Interviewer: The starting design is a 63-residue minibinder against a cupin domain-containing protein from Acetobacteraceae.

The target sequence: MKKILLACALGLAGPAIAQQAPNPHAGHGIPAPTASFKAVVLLETPLQGTEHRIYRLYTIDLGPGGATPRHMHPGDEIALVTEGAVTLEMQGEEPRTFQAGQTFHPRPMTPHVARNASSTAPAKLTVSSITEAGKPSTIMVPLTN

The starting binder: MRLIFNETSLDEIRRAIIEMKSFLKAFSKDPNFDEEDRKVFKKMFEVLVSLQPEVKEEWKKQQ

The predicted pose of the binder on its target:
């Protein structure tokens, strides 16, 4: 029987933003920044012969205006946009926006944010990753400036 | 291997595997990626290929 293991280390629902007073631009049609991200692991397996590496396939939902925390991965990831549009903000690079059907690859140990490009529509990603067991799969890298 | 499908249908998981596998196969040959990246994508592709029969068997149990 399959076990359910949901890692909640990916920075659950944005911090105090959801508790802020309504956005002054929120007359109509501009929702307050209450958007969140949610990661759901679909499958994971240790890799045979690669000394405790773990493969994961997971999804990320980004609500309107939502974004991942700023973070990086020691391992490798490739993300496929399956709904909406996502702007990838990689440290040291110009932001790039990807539509559904497109992919991006944040290189290991490179801080980034994946941000929903829409303030009104959701975005979704499917992510394929390889990480080392016993190391964090995600390292938070808040801005130092 | 752990299949985590209590909140996501097995059909959605199966489709996600098929779709991602297709992209990884293409990217493992895409010269816009470095050789190191292409090798990683090929490894990810091979993992999904090896998992697909087990997911298909589980999906059949729900039919």
């Amino acid at each position: 029987m399959k076990k359910i293991l949901l890692a909640c280390a990916l920075g659950l629902a944005g911090p105090a933003i959801a508790q802020q007073a309504p956005n002054p631009h929120a007359g109509h049609g501009i929702p307050a920044p209450t958007a969140s991200f949610k990661a759901v692991v679909l499958l994971e397996t240790p890799l045979q012969g690669t000394e405790h590496r773990i493969y994961r396939l997971y999804t990320i939902d980004l609500g309107p205006g939502g974004a991942t925390p700023r973070h990086m991965h020691p391992g490798d990831e490739i993300a496929l946009v399956t709904e909406g549009a996502v702007t990838l903000e990689m440290q040291g690079e110009e932001p790039r926006t990807f539509q559904a059907g497109q992919t991006f690859h944040p290189r290991p140990m490179t801080p980034h944010v994946a941000r929903n490009a829409s303030s009104t529509a959701p975005a979704k990603l499917t992510v394929s990753s390889i990480t080392e067991a016993g190391k964090p799969s995600t390292i938070m890298v808040p801005l130092t400036n | 291997m752990r299949l985590i499908f209590n909140e996501t249908s097995l059909d959605e998981i199966r489709r996600a595997i098929i779709e991602m596998k297709s992209f990884l196969k293409a990217f493992s040959k895409d010269p816009n990626f470095d050789e190191e990246d292409r090798k990683v994508f090929k490894k990810m592709f091979e993992v999904l290929v090896s998992l697909q029969p087990e997911v298909k068997e589980e999906w059949k149990k729900q039919q």

How does it sit?

Designer: Two helices lie across the target's strands. On the first, binder Met20 contacts target Leu57, Thr126, Val127 and Ser128. On the second, binder Met44 contacts target Tyr55, Asp76 and Ser128 through Ile130. Binder Asp34 and Asp37 form salt bridges with target Arg107. All structures and binding effects here are computed predictions, not experimental measurements.

Interviewer: The first trial mutates the binder with Leu3Thr and Leu48Asp. What happens?

Designer: Leu3 grazes target Leu43, and Leu48 rests on target Tyr55. Computed binding goes down sharply. The variant has no reliable placement; a charge against the aromatic ring may be costly, though neither mutation is tested alone.

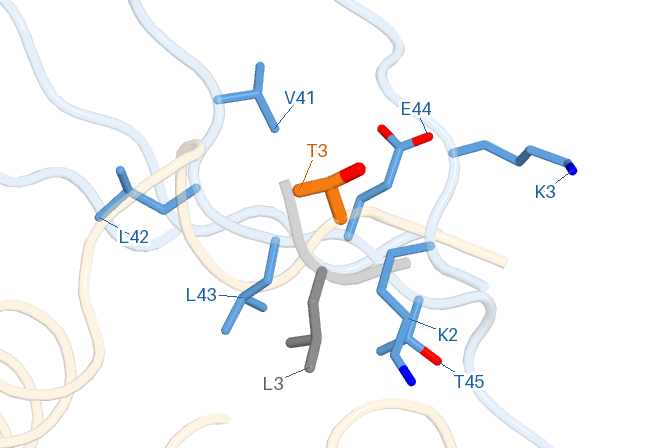
Leu3Thr is overlaid on the earlier pose near target Leu43, with the old side chain gray, the new one orange and target residues blue. In every panel, a dashed line is a polar contact in that particular model; the description keeps to bonds found in a majority of the models.

Interviewer: What about Leu3Arg with Asp37Gly?

Designer: Leu3 has that light contact, while Asp37 hydrogen-bonds to target His105 and pairs with target Arg107. The predicted loss is large, leaving no trustworthy pose. Glycine cannot make those side-chain bonds and may also loosen the helix.

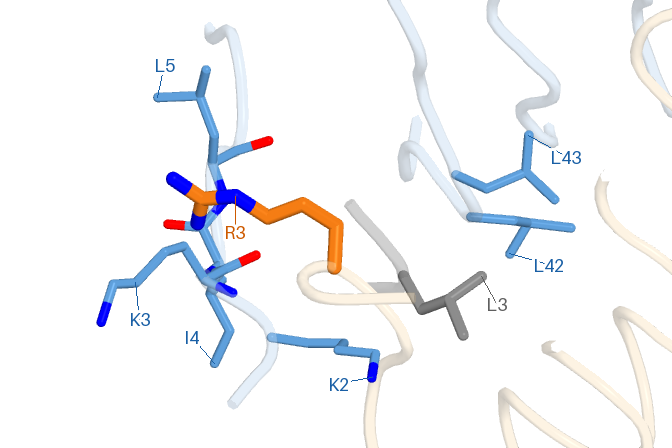
Leu3Arg is overlaid on the earlier pose near target Leu42 and Leu43.

Interviewer: And Asn6Lys with Val40Tyr?

Designer: Asn6 has no stable partner, and Val40 sits against target Asp76. The pair is expected to hurt badly. The binder's position becomes uncertain, perhaps because tyrosine is too bulky for valine's space.

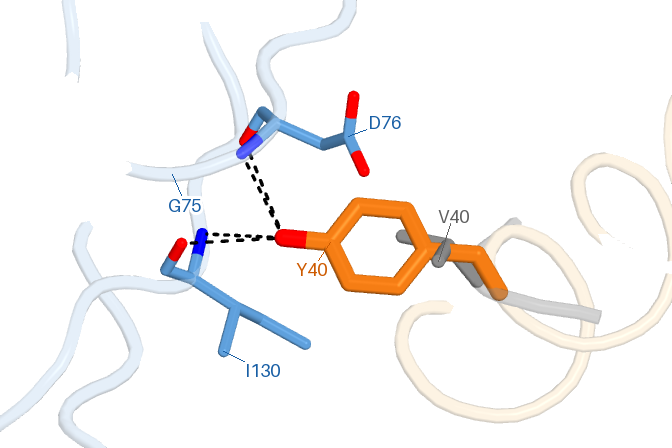
Val40Tyr is shown with target Gly75, Asp76 and Ile130.

Interviewer: How do Asp34His and Lys43Asn fare?

Designer: Asp34 pairs with target Arg107, and Lys43 lies against target Ile130. Computed binding falls steeply. The binder shifts, His34 finds no steady contact, and Asn43 only brushes target Ile130. Losing both charge pairing and packing plausibly explains it.

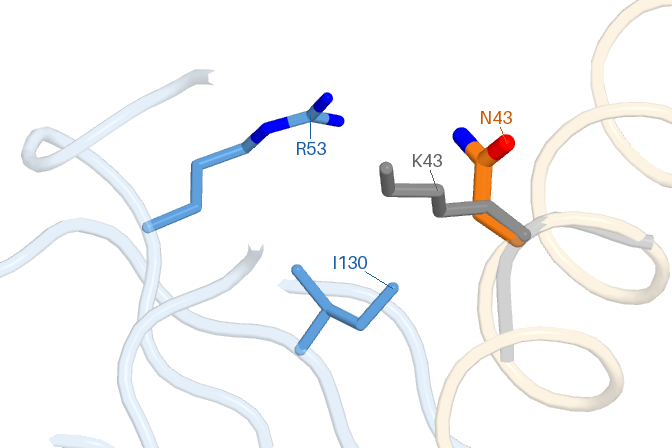
Lys43Asn is shown near target Arg53 and Ile130, with the old binder overlaid on the new pose.

Interviewer: What comes of Arg2Lys, Glu19Thr, Phe23Val and Leu24Thr together?

Designer: Arg2 grazes target Glu44, Glu19 and Phe23 contact target Leu80, Phe23 also meets target Gly101, and Leu24 skims target Ile78 and Ser128. Computed binding is about level, so the parent sequence, the best so far, remains the starting one. Lys2 gains a backbone hydrogen bond and a salt bridge with target Glu44, and Val23 meets target Thr103. These may offset the smaller side chains' weaker packing.

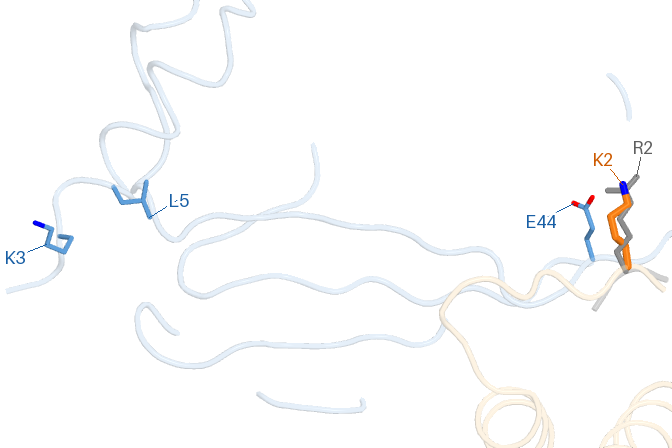
Arg2Lys is shown with target Lys3, Leu5 and Glu44.

Interviewer: What about Glu36Arg and Leu51Val?

Designer: Glu36 has no steady contact, while Leu51 rests on target Leu43 and Thr45. This is a predicted gain, and both mutations enter the parent sequence. Arg36 forms a salt bridge with target Asp76, while Val51 retains only light contact. The new charge pair is the likelier cause, although the trial does not separate them.

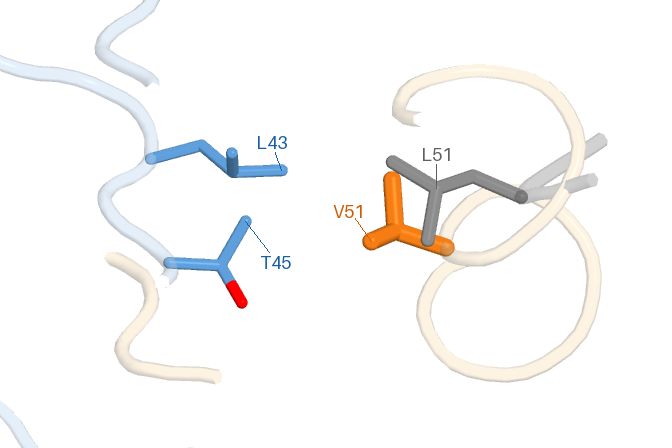
Leu51Val is shown with target Leu43 and Thr45.

Interviewer: And Glu7Phe, Met20Lys, Phe27Met and Val40Asn?

Designer: In this parent sequence, Glu7 pairs with target Lys38, Met20 covers the patch around target Leu57, Phe27 contacts target Ile78 and Thr103, and Val40 meets target Asp76. The set is predicted to destabilize the complex greatly. No dependable pose emerges; burying lysine's charge at position 20 is one suspect.

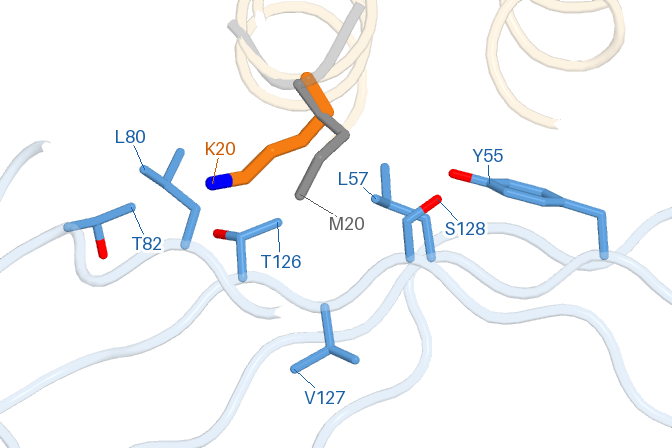
Met20Lys is overlaid on the earlier pose near target Leu57, Thr126, Val127 and Ser128.

Interviewer: What do Arg2Ala and Val51Ile do?

Designer: Arg2 now makes a backbone hydrogen bond with target Glu44, and Val51 brushes target Leu43 and Thr45. Predicted binding hardly moves, and neither is kept. Ile51 packs more fully, and the binder shifts so that its Leu3 and Phe5 bond to the backbone of target Glu44 and Leu42, apparently replacing lost backbone bonds.

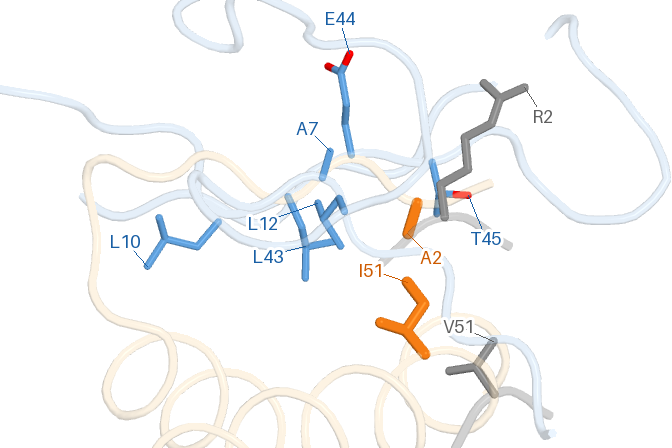
Arg2Ala and Val51Ile are shown with target Leu43, Glu44 and Thr45.

Interviewer: How about Glu7Asp with Ile13Pro?

Designer: Glu7 pairs with target Lys38, and Ile13 rests on target Leu42. A large predicted loss follows. Neither replacement holds a contact, and binder Ile4 and Thr8 also leave target Leu42 as the pose moves. Proline may distort the first helix and displace the preceding loop.

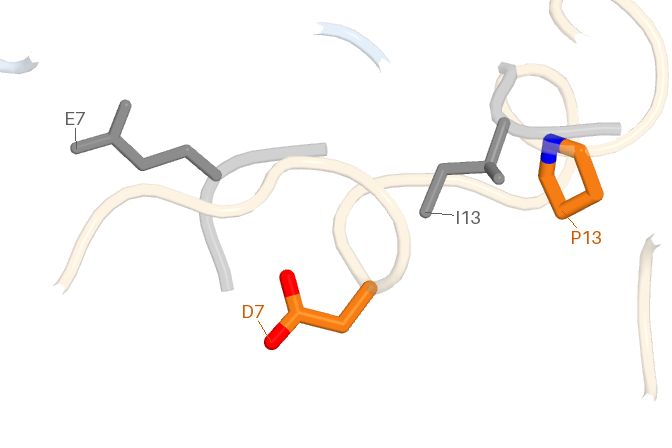
Glu7Asp and Ile13Pro are shown with the old binder overlaid on the new pose and no target residue close enough to draw.

Interviewer: And Arg2Leu with Val51Thr?

Designer: Arg2 has its backbone bond to target Glu44, and Val51 lightly touches target Leu43 and Thr45. Computed binding drops a long way, with no reliable pose. Those modest contacts do not readily explain so large an effect.

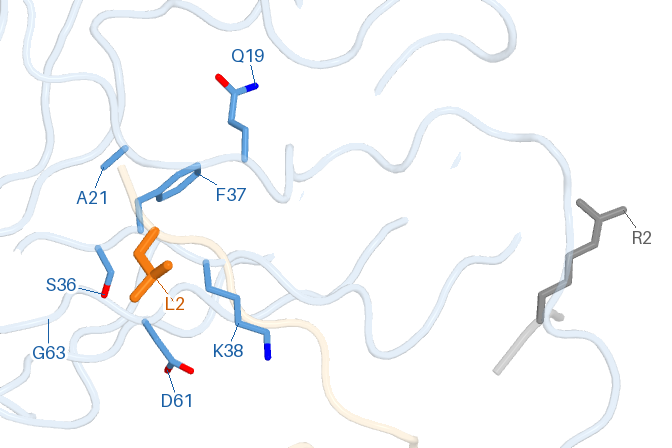
Arg2Leu is overlaid on the earlier pose, with target Ser36, Phe37 and Lys38 among the residues drawn.

Interviewer: What happens with Arg2Lys and Met44Ile?

Designer: Arg2 bonds to target Glu44, while Met44 spans the patch from target Tyr55 to Ile130. These are expected to hurt considerably. Lys2 keeps the backbone bond and adds a salt bridge, but Ile44 misses target Asp76 and Ser129, and binder Met20 and Phe27 lose packing. Branched isoleucine probably fits less well than flexible methionine.

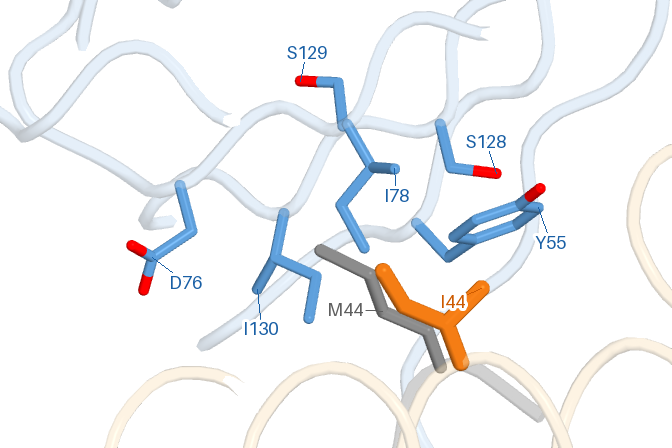
Met44Ile is shown with target Tyr55, Asp76, Ile78 and Ser128 through Ile130.

Interviewer: What about Arg2Ser, Arg36Lys, Phe41Leu and Lys43Val?

Designer: Arg2 bonds to target Glu44, Arg36 pairs with target Asp76, Phe41 contacts target Ile78 and His105, and Lys43 contacts target Leu47 and Ile130. Computed binding goes far down. In the shifted pose, Val43 keeps its partners, but Ser2 loses the backbone bond, Lys36 makes no salt bridge and Leu41 misses target His105. Arginine's reach and the aromatic ring may both matter.

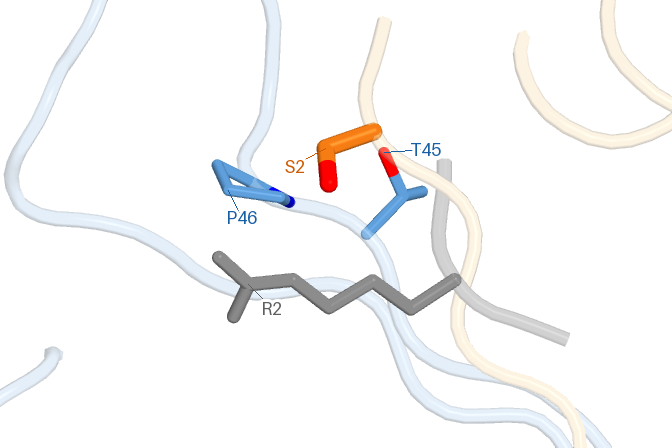
Arg2Ser is shown near target Thr45 and Pro46, with the old binder overlaid on the new pose.

Interviewer: How do Ile13Thr and Phe41Tyr fare?

Designer: Ile13 sits on target Leu42, and Phe41 on target Ile78 and His105. The pair is predicted to stabilize the complex, and both join the parent sequence. The pose adjusts with those contacts intact, and Tyr41 adds a hydrogen bond to target His105. A hydroxyl that finds a partner without sacrificing ring packing could contribute.

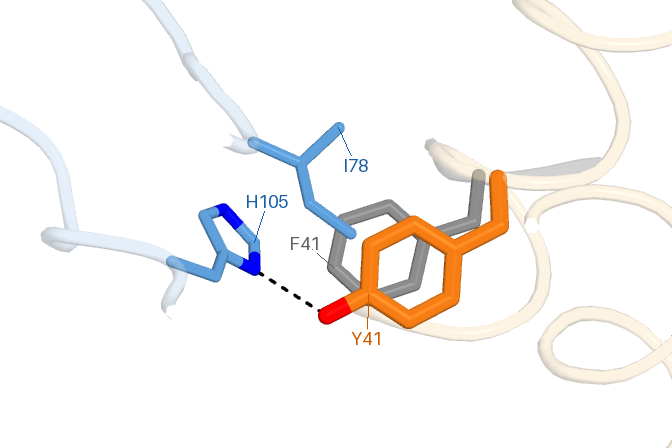
Phe41Tyr is shown with target Ile78 and His105.

Interviewer: And Glu19Ile with Val40Thr?

Designer: Glu19 lies against target Leu80, and Val40 against target Asp76. The predicted loss is severe. With no credible pose the cause is unclear, although each trial replacing Val40 has fared badly.

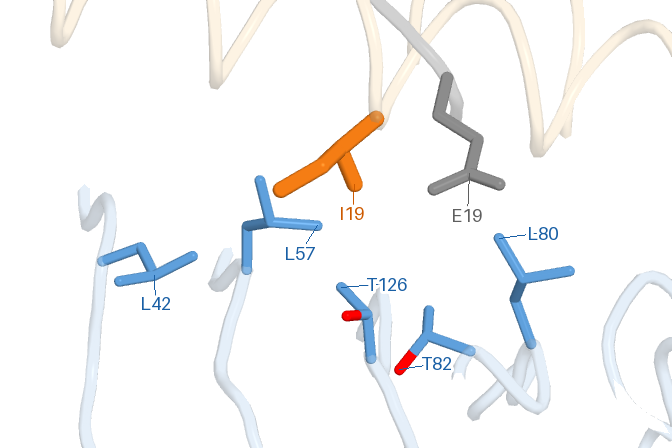
Glu19Ile is shown with target Leu57, Leu80 and Thr82.

Interviewer: What follows from Arg2Asn and Tyr41Phe?

Designer: Arg2 now only skims target Glu44, and Tyr41 hydrogen-bonds to target His105. Computed binding is essentially unchanged, so the parent sequence stays. Phe41 loses that bond, while Asn2 meets target Pro46 and binder Phe33 meets target His105. Either these compensate or the hydroxyl matters little.

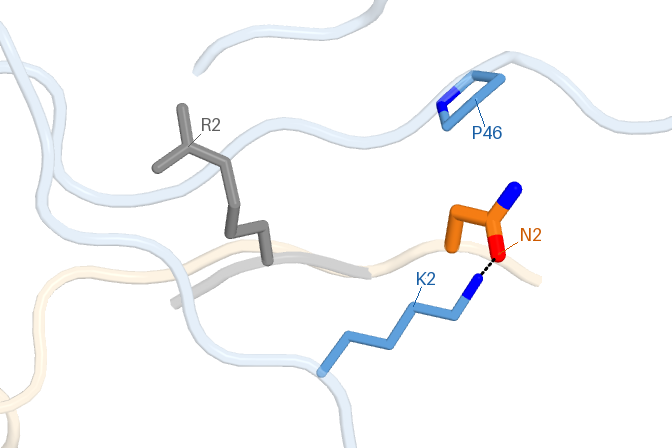
Arg2Asn is shown near target Lys2 and Pro46, with the old binder overlaid on the new pose.

Interviewer: What about Arg2Asp, Ile4Lys, Ser9Lys and Phe27Leu?

Designer: Arg2 grazes target Glu44, Ile4 grazes target Val41 and Leu42, Ser9 has no steady partner, and Phe27 contacts target Ile78 and Thr103. Computed binding goes up, and all four are carried forward. Asp2 meets target Pro46, Lys4 bonds to the backbone of target Glu44, Lys9 lies on target Val40 and Leu42, and Leu27 keeps phenylalanine's partners. A better-seated loop probably outweighs the repulsion between binder Lys4 and nearby target Lys2.

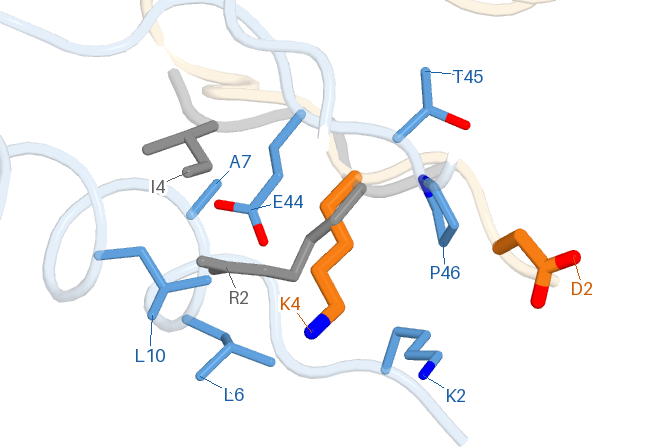
Ile4Lys and Arg2Asp are shown near target Lys2, Glu44 and Pro46, with the old binder overlaid on the new pose.

Interviewer: And Lys25Leu with Ser50Ala?

Designer: Neither original residue steadily touches the target. Predicted binding stays about the same, and neither mutation is retained. The replacements find no partners either, which likely explains it.

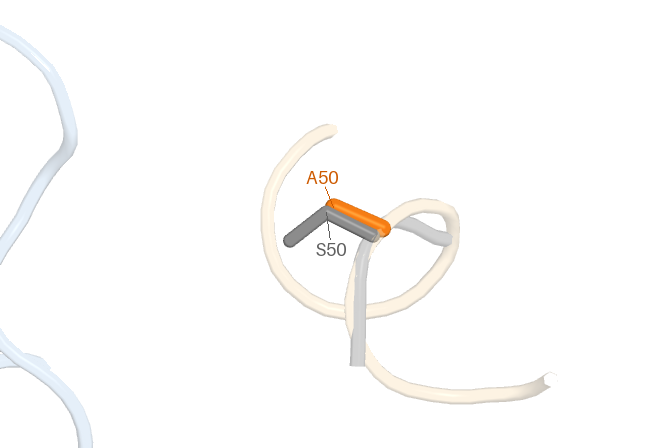
Ser50Ala is shown with no target residue close enough to draw.

Interviewer: What do Leu3Met, Glu7Gln, Thr13Phe and Leu27Trp do?

Designer: Leu3 contacts target Leu43 and Thr45, Glu7 now has no stable partner, Thr13 meets target Leu42, and Leu27 meets target Ile78 and Thr103. The combination is expected to hurt greatly. Phe13 additionally reaches target Leu43 and Leu57, and Trp27 reaches target Phe104 and His105, but binder Asp2 and Ile17 lose their packing. The larger rings may gain contacts at the expense of overall fit.

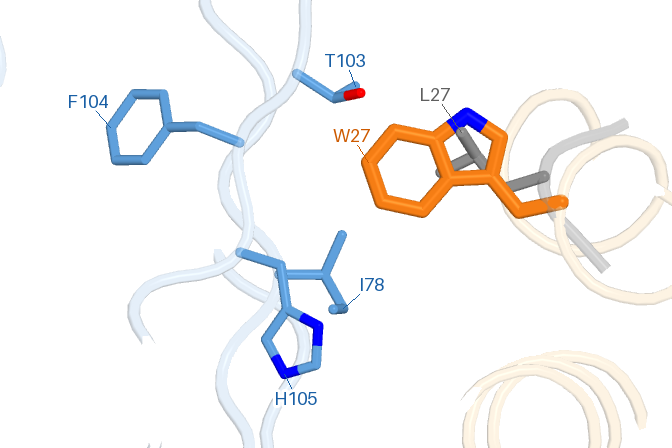
Leu27Trp is shown with target Ile78, Thr103, Phe104 and His105.

Interviewer: How about Leu3Gln and Leu24Tyr?

Designer: Leu3 rests on target Leu43 and Thr45, and Leu24 skims target Ile78 and Ser128. Computed binding falls sharply. Tyr24 packs closer and hydrogen-bonds to target Ser128, yet binder Gln3 and Ile17 lose target Leu43, and binder Met20 loses target Leu57. The new bond seemingly cannot repay the lost hydrophobic packing.

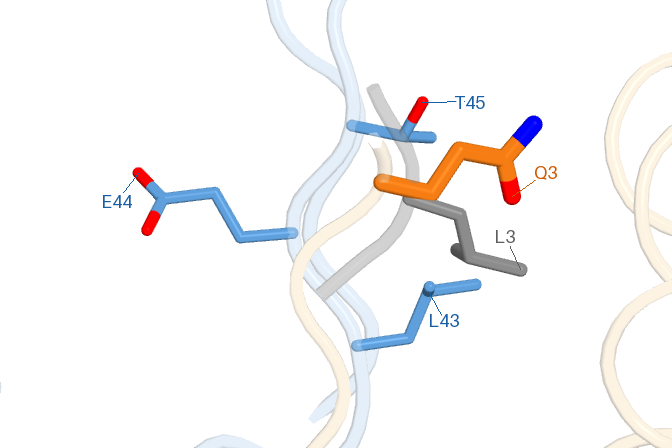
Leu3Gln is shown with target Leu43, Glu44 and Thr45.

Interviewer: Which design comes out best?

Designer: The one carrying Arg2Asp, Ile4Lys, Ser9Lys, Ile13Thr, Phe27Leu, Glu36Arg, Phe41Tyr and Leu51Val. Its predicted binding is far better than the starting design's, and its interface is confidently modelled.

Its sequence: MDLKFNETKLDETRRAIIEMKSFLKALSKDPNFDERDRKVYKKMFEVLVSVQPEVKEEWKKQQ

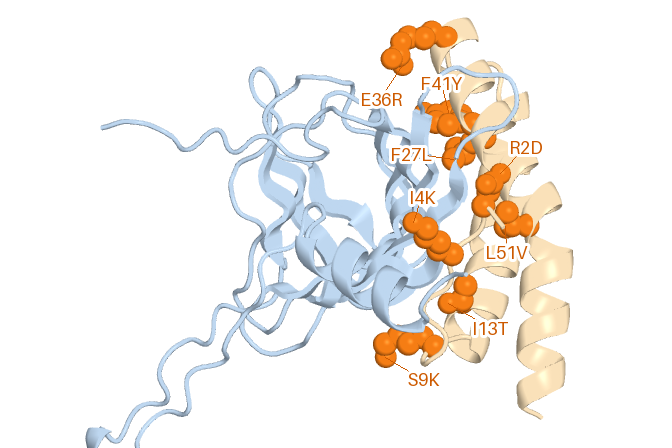
The final complex has the target in pale blue and the binder in pale orange, with side chains that differ from the start as orange spheres.

Interviewer: What does this target want from a binder?

Designer: Since mutations come in groups, individual preferences are inferences. The predictions favor flexible, hydrophobic methionines at binder positions 20 and 44, spread over the target's strands. Around them, they favor compact Val40, Leu48 against target Tyr55, leucine or phenylalanine at 27, and an aromatic ring at 41 against target Ile78 and His105.

At the edge, they favor complementary charges, with binder Arg36 facing target Asp76 and binder Asp37 facing target Arg107. They also favor an N-terminal loop that hydrogen-bonds to the backbone of target Leu42 and Glu44, with binder Leu3 and Ile17 covering target Leu43.

They weigh against charges at binder positions 20 and 48, proline at 13, glycine at 37, and bigger rings at 13, 24 or 27 that add contacts while neighbouring residues lose theirs.